Client: The target is an integrase catalytic domain-containing protein from Trichonephila clavata.

Target sequence: MSKEILFVLNRKRGSVKAQLTRIKNFVNNLDEKDKIKLESKMDTLKSLRIKLSDIRNEYYKVMVKDSDLESLELEILDLEDDCEGIQVRIKNIISKIDLKNNDVTSCGNNFNNIKLPRFNGSYHDWFNFKEQFISLIGSKNSLTDSQKLYYLKSTLTGIAKDIITVDDSYTSLFECLKKKGLRTRN

Starting minibinder: SDSPEIKAMKKKTIVELRIMIYDDKRTQKSIVKSGSDSREDREAYAEAQRDIDTNRAIIAMLQQ

Folding the sequences together gives this model.
Amino acid sequence: MSKEILFVLNRKRGSVKAQLTRIKNFVNNLDEKDKIKLESKMDTLKSLRIKLSDIRNEYYKVMVKDSDLESLELEILDLEDDCEGIQVRIKNIISKIDLKNNDVTSCGNNFNNIKLPRFNGSYHDWFNFKEQFISLIGSKNSLTDSQKLYYLKSTLTGIAKDIITVDDSYTSLFECLKKKGLRTRN
Amino acid sequence: SDSPEIKAMKKKTIVELRIMIYDDKRTQKSIVKSGSDSREDREAYAEAQRDIDTNRAIIAMLQQ
Repeated sequence: MSKEILFVLNRKRGSVKAQLTRIKNFVNNLDEKDKIKLESKMDTLKSLRIKLSDIRNEYYKVMVKDSDLESLELEILDLEDDCEGIQVRIKNIISKIDLKNNDVTSCGNNFNNIKLPRFNGSYHDWFNFKEQFISLIGSKNSLTDSQKLYYLKSTLTGIAKDIITVDDSYTSLFECLKKKGLRTRN
Repeated sequence: SDSPEIKAMKKKTIVELRIMIYDDKRTQKSIVKSGSDSREDREAYAEAQRDIDTNRAIIAMLQQ
């Protein structure tokens, strides 16, 4: 009885791994990618993360042996981390496409039309937010620190917005976000 | 000596505790990935570890 359920769960996990590998290969082979295909892969990754959570919970219902469960937990945690990493890569590619479309008309820093990442203070999202913000804004030599500060403030939502002060510099606010460890517990 | 109702409640509780442990492990992994060594991040890591250790102990008691 429980062996039949485990067989099904193992196949579902294998299907998630296979889909993830295909998305990795899609992103690694950048020929003829477009924004619509990338957004479709983002939706697939969101669905895969939900499936992984459901698969994990079903394993908890049927498995007794802690040693077997621990190795499955580690694999599922790594797969979820891979999903998040690929999502960051795709977001960065989409943002570069959006920047290309806007740089030709950029008089006075037309970044207000670009979809910047948002950060609500969740620790799970800090790494992904940091990487994307630096790629889009932080690394741009054409932007002053005041302009970078303006964009950084515009990306903050929720409790992260409460950190903003009148005396902030770009560097001080960025370090404050990093140092204070703003996060939401699940 | 456990009734079927008690066994079902224990099983449900163990699943919930394992989910909490998984979430704490995700938090710890995110802290390590961030590269932060701030006091707040060290405290968050330690708090997650205390939750993991406590919930593992509760699971062990429920499985006796």

Consultant: Every structure and verdict here comes from prediction, with no affinity measured.

Client: The first step makes the binder replacements K7I+K12A. What happens?

Consultant: The pair ranks level with the start, which remains the incumbent, our best design so far. Neither first-helix position touches the target steadily, before or after. Binder K11 loses its hydrogen bond to the backbone of target K61, at no apparent cost.

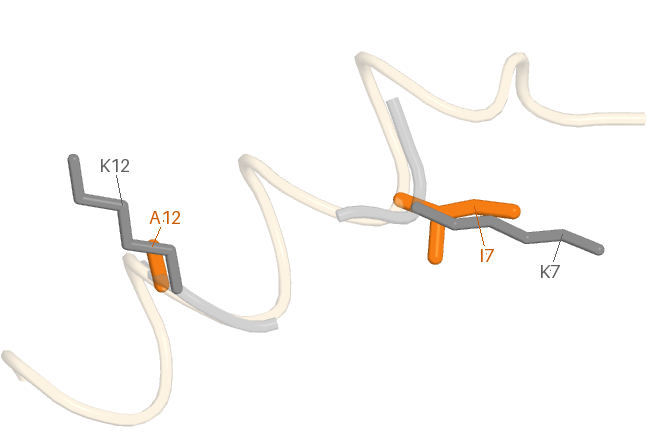
K7I+K12A, with no target residue near enough to draw; close-ups show old side chains gray, new ones orange and target residues blue. These views use one predicted model apiece and draw its polar contacts as dashes; the discussion ignores those that don't recur across predictions.

Client: What about Y22V?

Consultant: It is predicted to impair binding severely. Y22, on the first helix, lies against target R56, I76 and L77 and hydrogen-bonds to E80. With valine, no reliable binding arrangement emerges, perhaps because so short a side chain cannot span that surface.

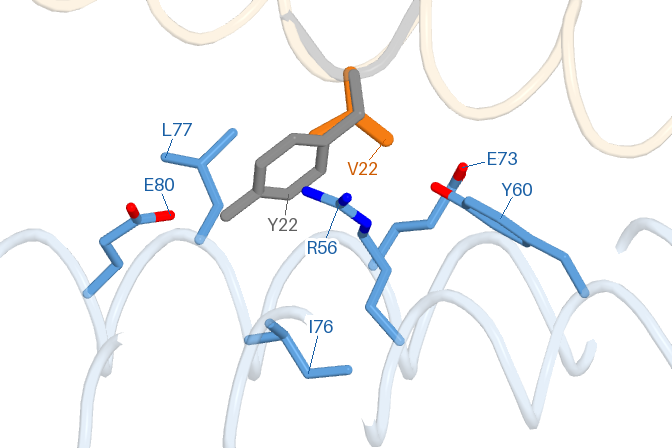
Y22V overlaid on the earlier pose, with target R56, I76, L77 and E80.

Client: And K29H, farther along that helix?

Consultant: It scores about the same and is not kept. Lysine forms salt bridges with target D78 and D81, while histidine rests on L77 and hydrogen-bonds to D81, apparently an even trade.

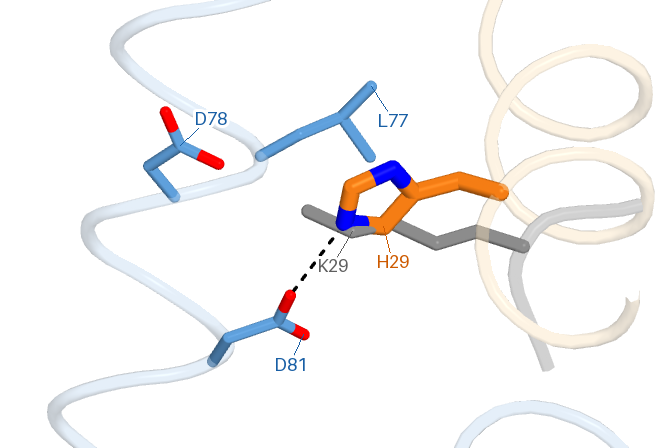
K29H beside target L77, D78 and D81.

Client: How does K29H+E47Q fare?

Consultant: Again the ranking hardly moves. Histidine makes the same trade, and the binder shifts. On the second helix, glutamine gives up E47's salt bridge with target R185, suggesting that bridge is dispensable.

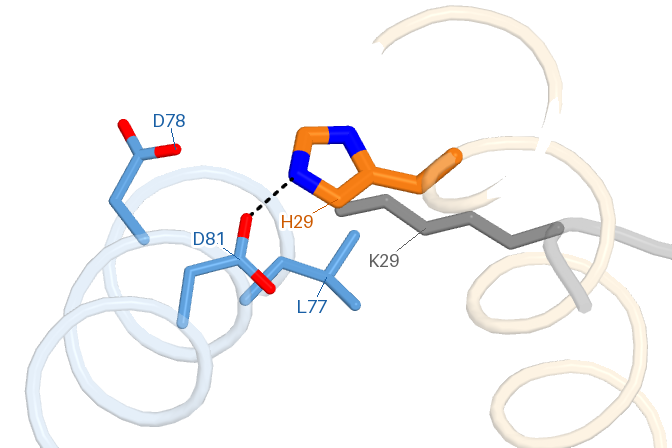
K29H from this pair, with target L77, D78 and D81.

Client: What does K29G do?

Consultant: It underperforms in silico. Glycine loses the bridges to target D78 and D81 and, unlike histidine, offers nothing in exchange. Its flexibility may also loosen the helix.

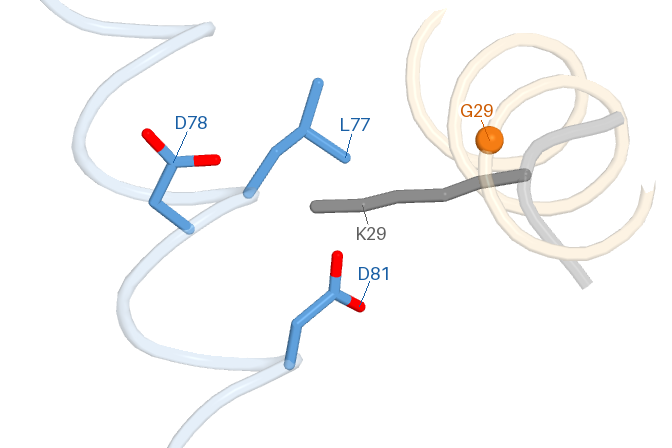
K29G near target L77, D78 and D81.

Client: And V15M?

Consultant: That ranks lower. Valine sits against target Y60 and K61, whereas methionine leaves Y60 for N57, and binder K11 loses its hydrogen bond. The compact side chain seems a better fit.

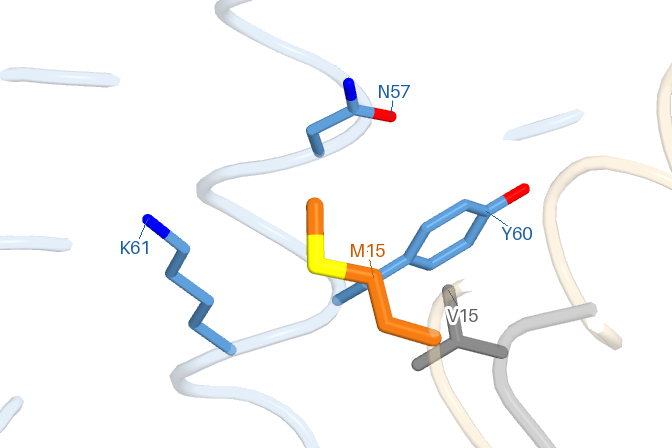
V15M among target N57, Y60 and K61.

Client: Next is Y22F+R56K, at the binder's own R56.

Consultant: This pair scores far above the start and becomes the incumbent. In a shifted pose, F22 gives up the hydrogen bond to target E80 but packs against R56, E73, I76, L77 and E80. On the second helix, K56 bridges to target E70, where arginine had no steady partner. Either replacement, or both, could explain the gain.

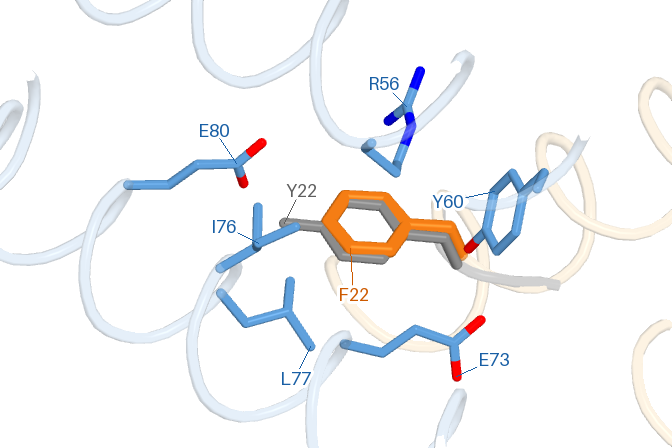
Y22F with target R56, E73, I76, L77 and E80, the old binder overlaid on the new pose.

Client: What follows from K11L+K25G?

Consultant: It is computed to be strongly unfavorable, with no dependable pose. The replacements remove the lysines that hydrogen-bond to the target's K61 backbone and pair with its E73. Their effects cannot be separated, though the first step tolerated losing that hydrogen bond.

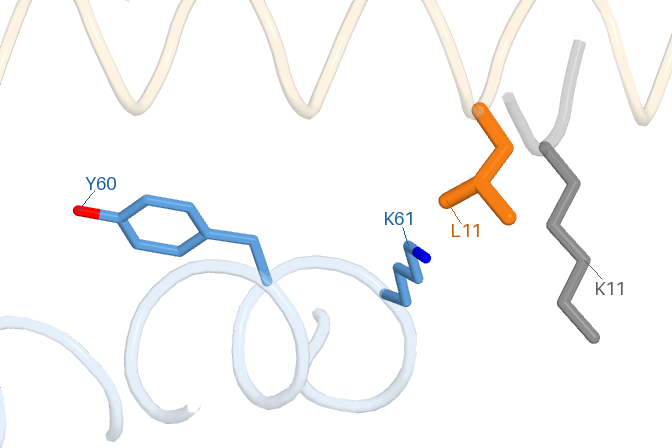
K11L near target Y60 and K61.

Client: How about K29Y?

Consultant: It is predicted to improve binding, and joins Y22F+R56K in the incumbent. Lysine's salt bridges go, but as the pose adjusts, tyrosine spreads over target L74, L77, D78 and D81 and hydrogen-bonds to D78. A broad ring with a polar tip plausibly suits this mix of leucines and aspartates.

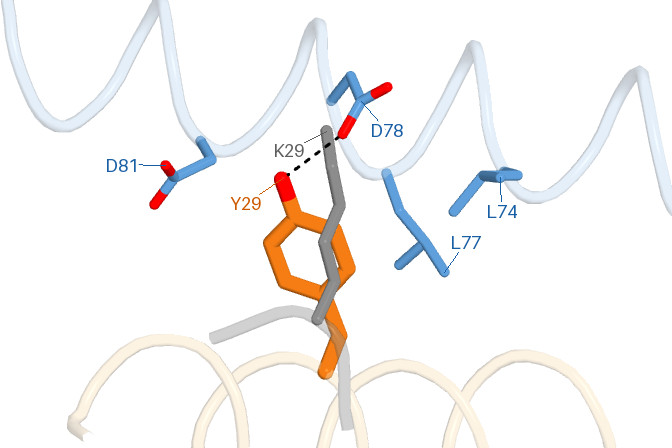
K29Y against target L74, L77, D78 and D81.

Client: Then F22A+K33E?

Consultant: The variant ranks far lower. Alanine abandons the ring's target patch and touches only Y60, and the displaced binder loses contacts with N57 and K61. K33 only grazed the target and E33 has no steady partner, so the missing ring is the likelier cause, though this step cannot isolate it.

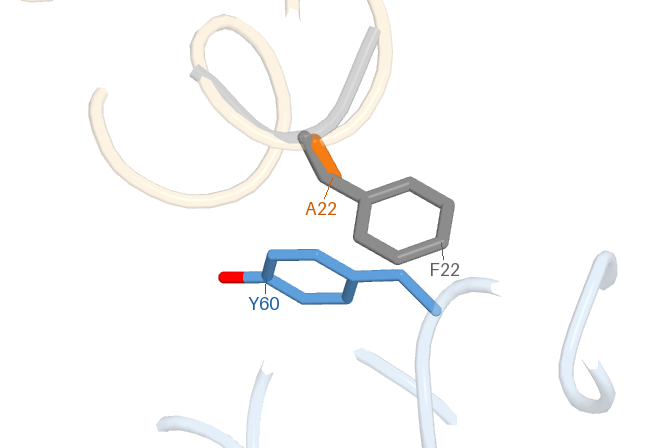
F22A beside target Y60, the old binder overlaid on the new pose.

Client: What of I19V+F22Y?

Consultant: It scores below the incumbent. Tyrosine keeps the ring's packing and restores the hydrogen bond to target E80. The shorter V19 holds Y60 but loses N57, and binder K11's hydrogen bond disappears. Lost packing or the cost of burying a hydroxyl could be responsible.

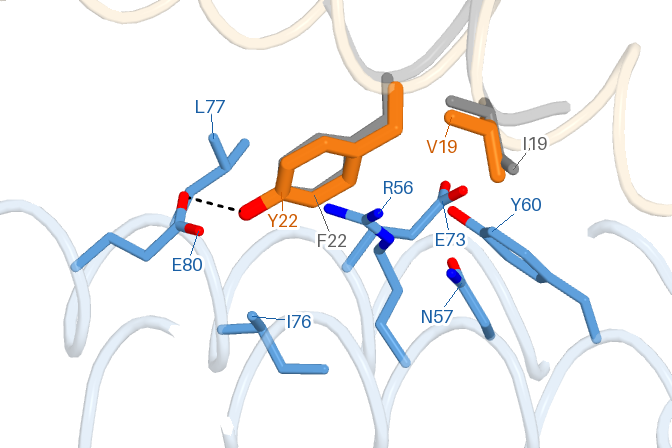
I19V+F22Y with target residues including N57, Y60 and E80.

Client: And R26E?

Consultant: The replacement is computed to be unfavorable. Both side chains touch target L77, but arginine pairs with E80, while glutamate puts a negative charge beside it. That reversal seems to outweigh any relief from removing a positive charge near target R56.

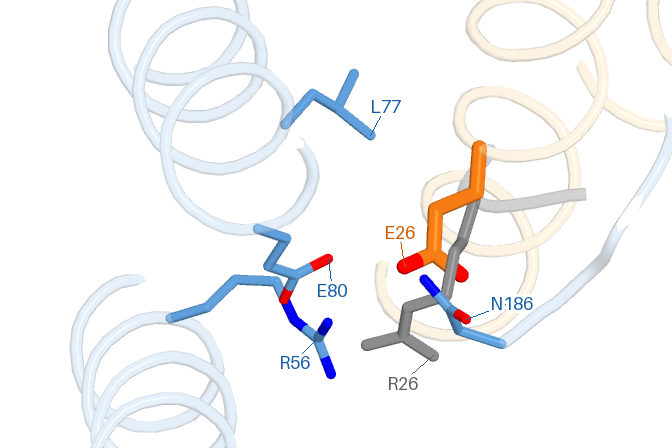
R26E beside target R56, L77 and E80.

Client: How does Y29H+I31F compare?

Consultant: It underperforms the incumbent in silico. Histidine hydrogen-bonds to target D78 and D81, but its packing shrinks to L77. Position 31 has no steady contact with either side chain, which points tentatively to the loss of tyrosine.

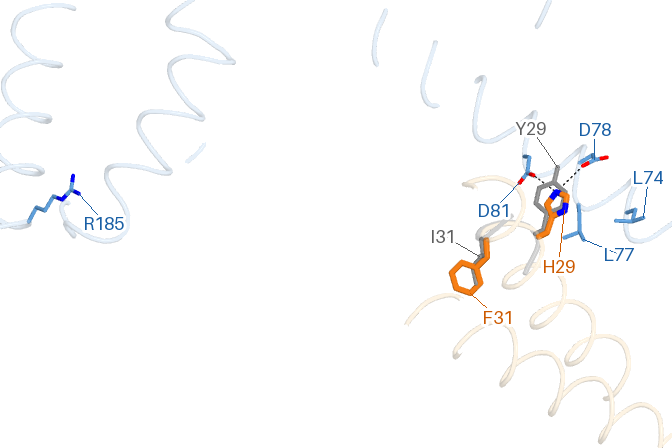
Y29H+I31F with target residues including L74, L77, D78 and D81.

Client: What happens with R18W+F22H?

Consultant: Together they are predicted to impair binding. Tryptophan keeps target Y60 and L69 and reaches E73, but forfeits arginine's salt bridge to D66. Histidine hydrogen-bonds to R56, E73 and E80 yet leaves I76. The pose also moves, pulling binder Y29 off L74, so the blame cannot be apportioned.

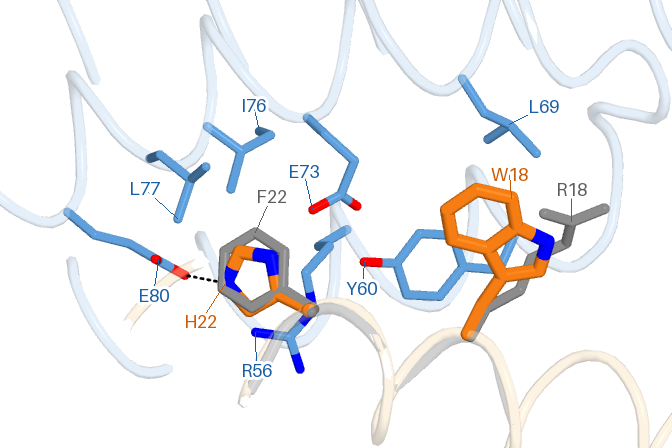
R18W+F22H with target Y60, L69, E73, I76 and E80, the old binder overlaid on the new pose.

Client: And S30Y+S34Q, toward the end of the first helix?

Consultant: The result is a virtual tie, so the incumbent stays. Where S30 only brushed the target, tyrosine lies on D81 and Y123 and hydrogen-bonds to D81. Position 34 exchanges L182 for Y123 as the binder shifts. The contacts leave the lack of gain unexplained.

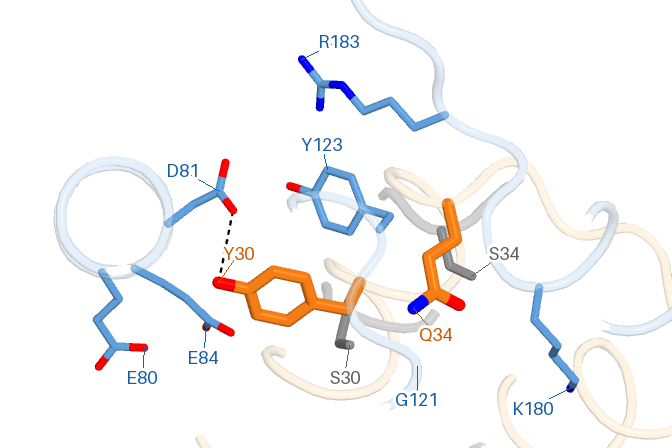
S30Y+S34Q near target residues including D81 and Y123.

Client: What about Y29H alone?

Consultant: It ranks lower, so I31F is not needed for a drop. Histidine again bonds to target D78 and D81 but no longer covers L74. Having matched lysine earlier, it seems adequate here, with tyrosine's wider coverage probably worth more.

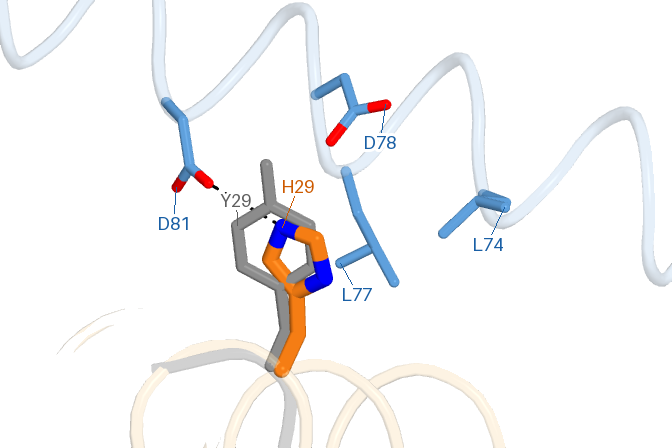
Y29H beside target L74, L77, D78 and D81.

Client: How does R26E+I31A do?

Consultant: It scores far below the incumbent. Glutamate again faces target E80, the pose shifts, and binder Y29 slips off L74. The fall exceeds that of R26E alone, although neither I31 nor A31 steadily touches the target, so their contacts do not explain the difference.

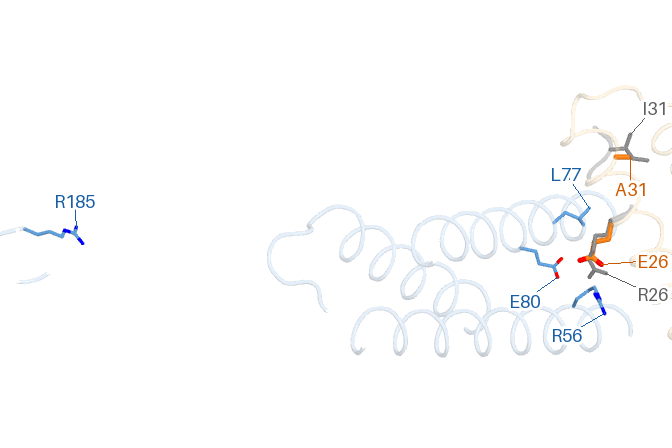
R26E+I31A with target R56, L77, E80 and R185.

Client: And F22L?

Consultant: It is predicted to impair binding sharply. Leucine retains target R56, E73 and L77 but loses I76 and E80, while binder I19 lets go of N57. Hydrophobicity alone appears insufficient without the ring's breadth.

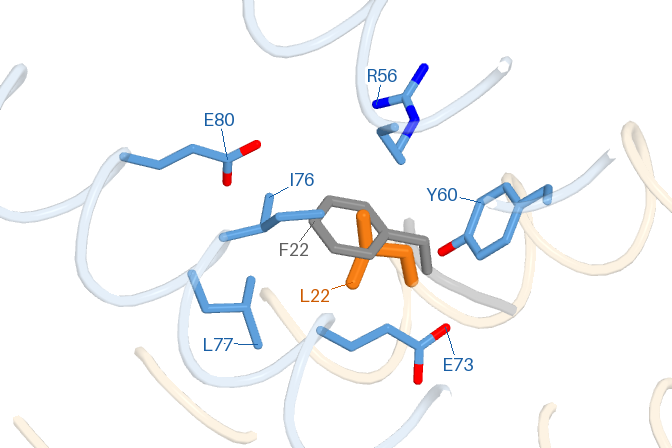
F22L among target R56, E73, I76, L77 and E80.

Client: Which design comes out best?

Consultant: The one carrying Y22F+K29Y+R56K, which ranks far higher than the start and has a confidently predicted interface.

Final sequence: SDSPEIKAMKKKTIVELRIMIFDDKRTQYSIVKSGSDSREDREAYAEAQRDIDTNKAIIAMLQQ

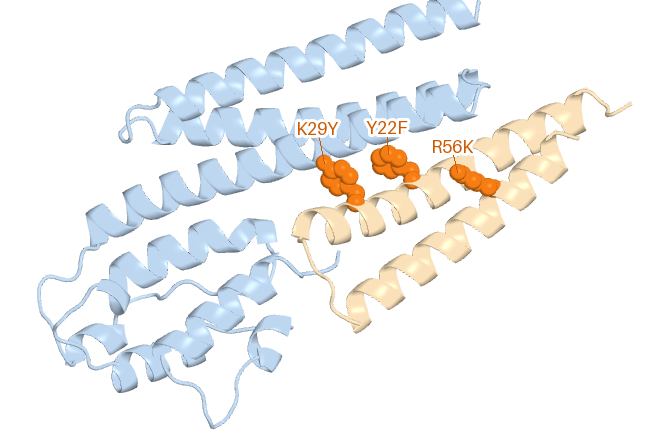
The final complex, target pale blue and binder pale orange, with side chains that differ from the start as orange spheres.

Client: So what does this target want?

Consultant: The predictions favor a binder helix presenting two aromatic rings: phenylalanine at 22, over target I76, L77 and their charged neighbors, and tyrosine at 29, reaching from L74 to D81. Branched hydrophobic side chains, V15 and I19, cover the target around Y60.

Positive binder residues meet the target's acids: R26 with E80, R18 with D66, K25 with E73 and K56 with E70. Of these, only R26 is tested alone. Binder K11 also contacts target K61.

The predictions disfavor small or aliphatic side chains at 22, glycine at 29, methionine at 15 and glutamate at 26. Extra hydrogen bonds do not seem to repay lost ring packing, and the replacements tried at 7, 12, 30, 34 and 47 bring no computed gain.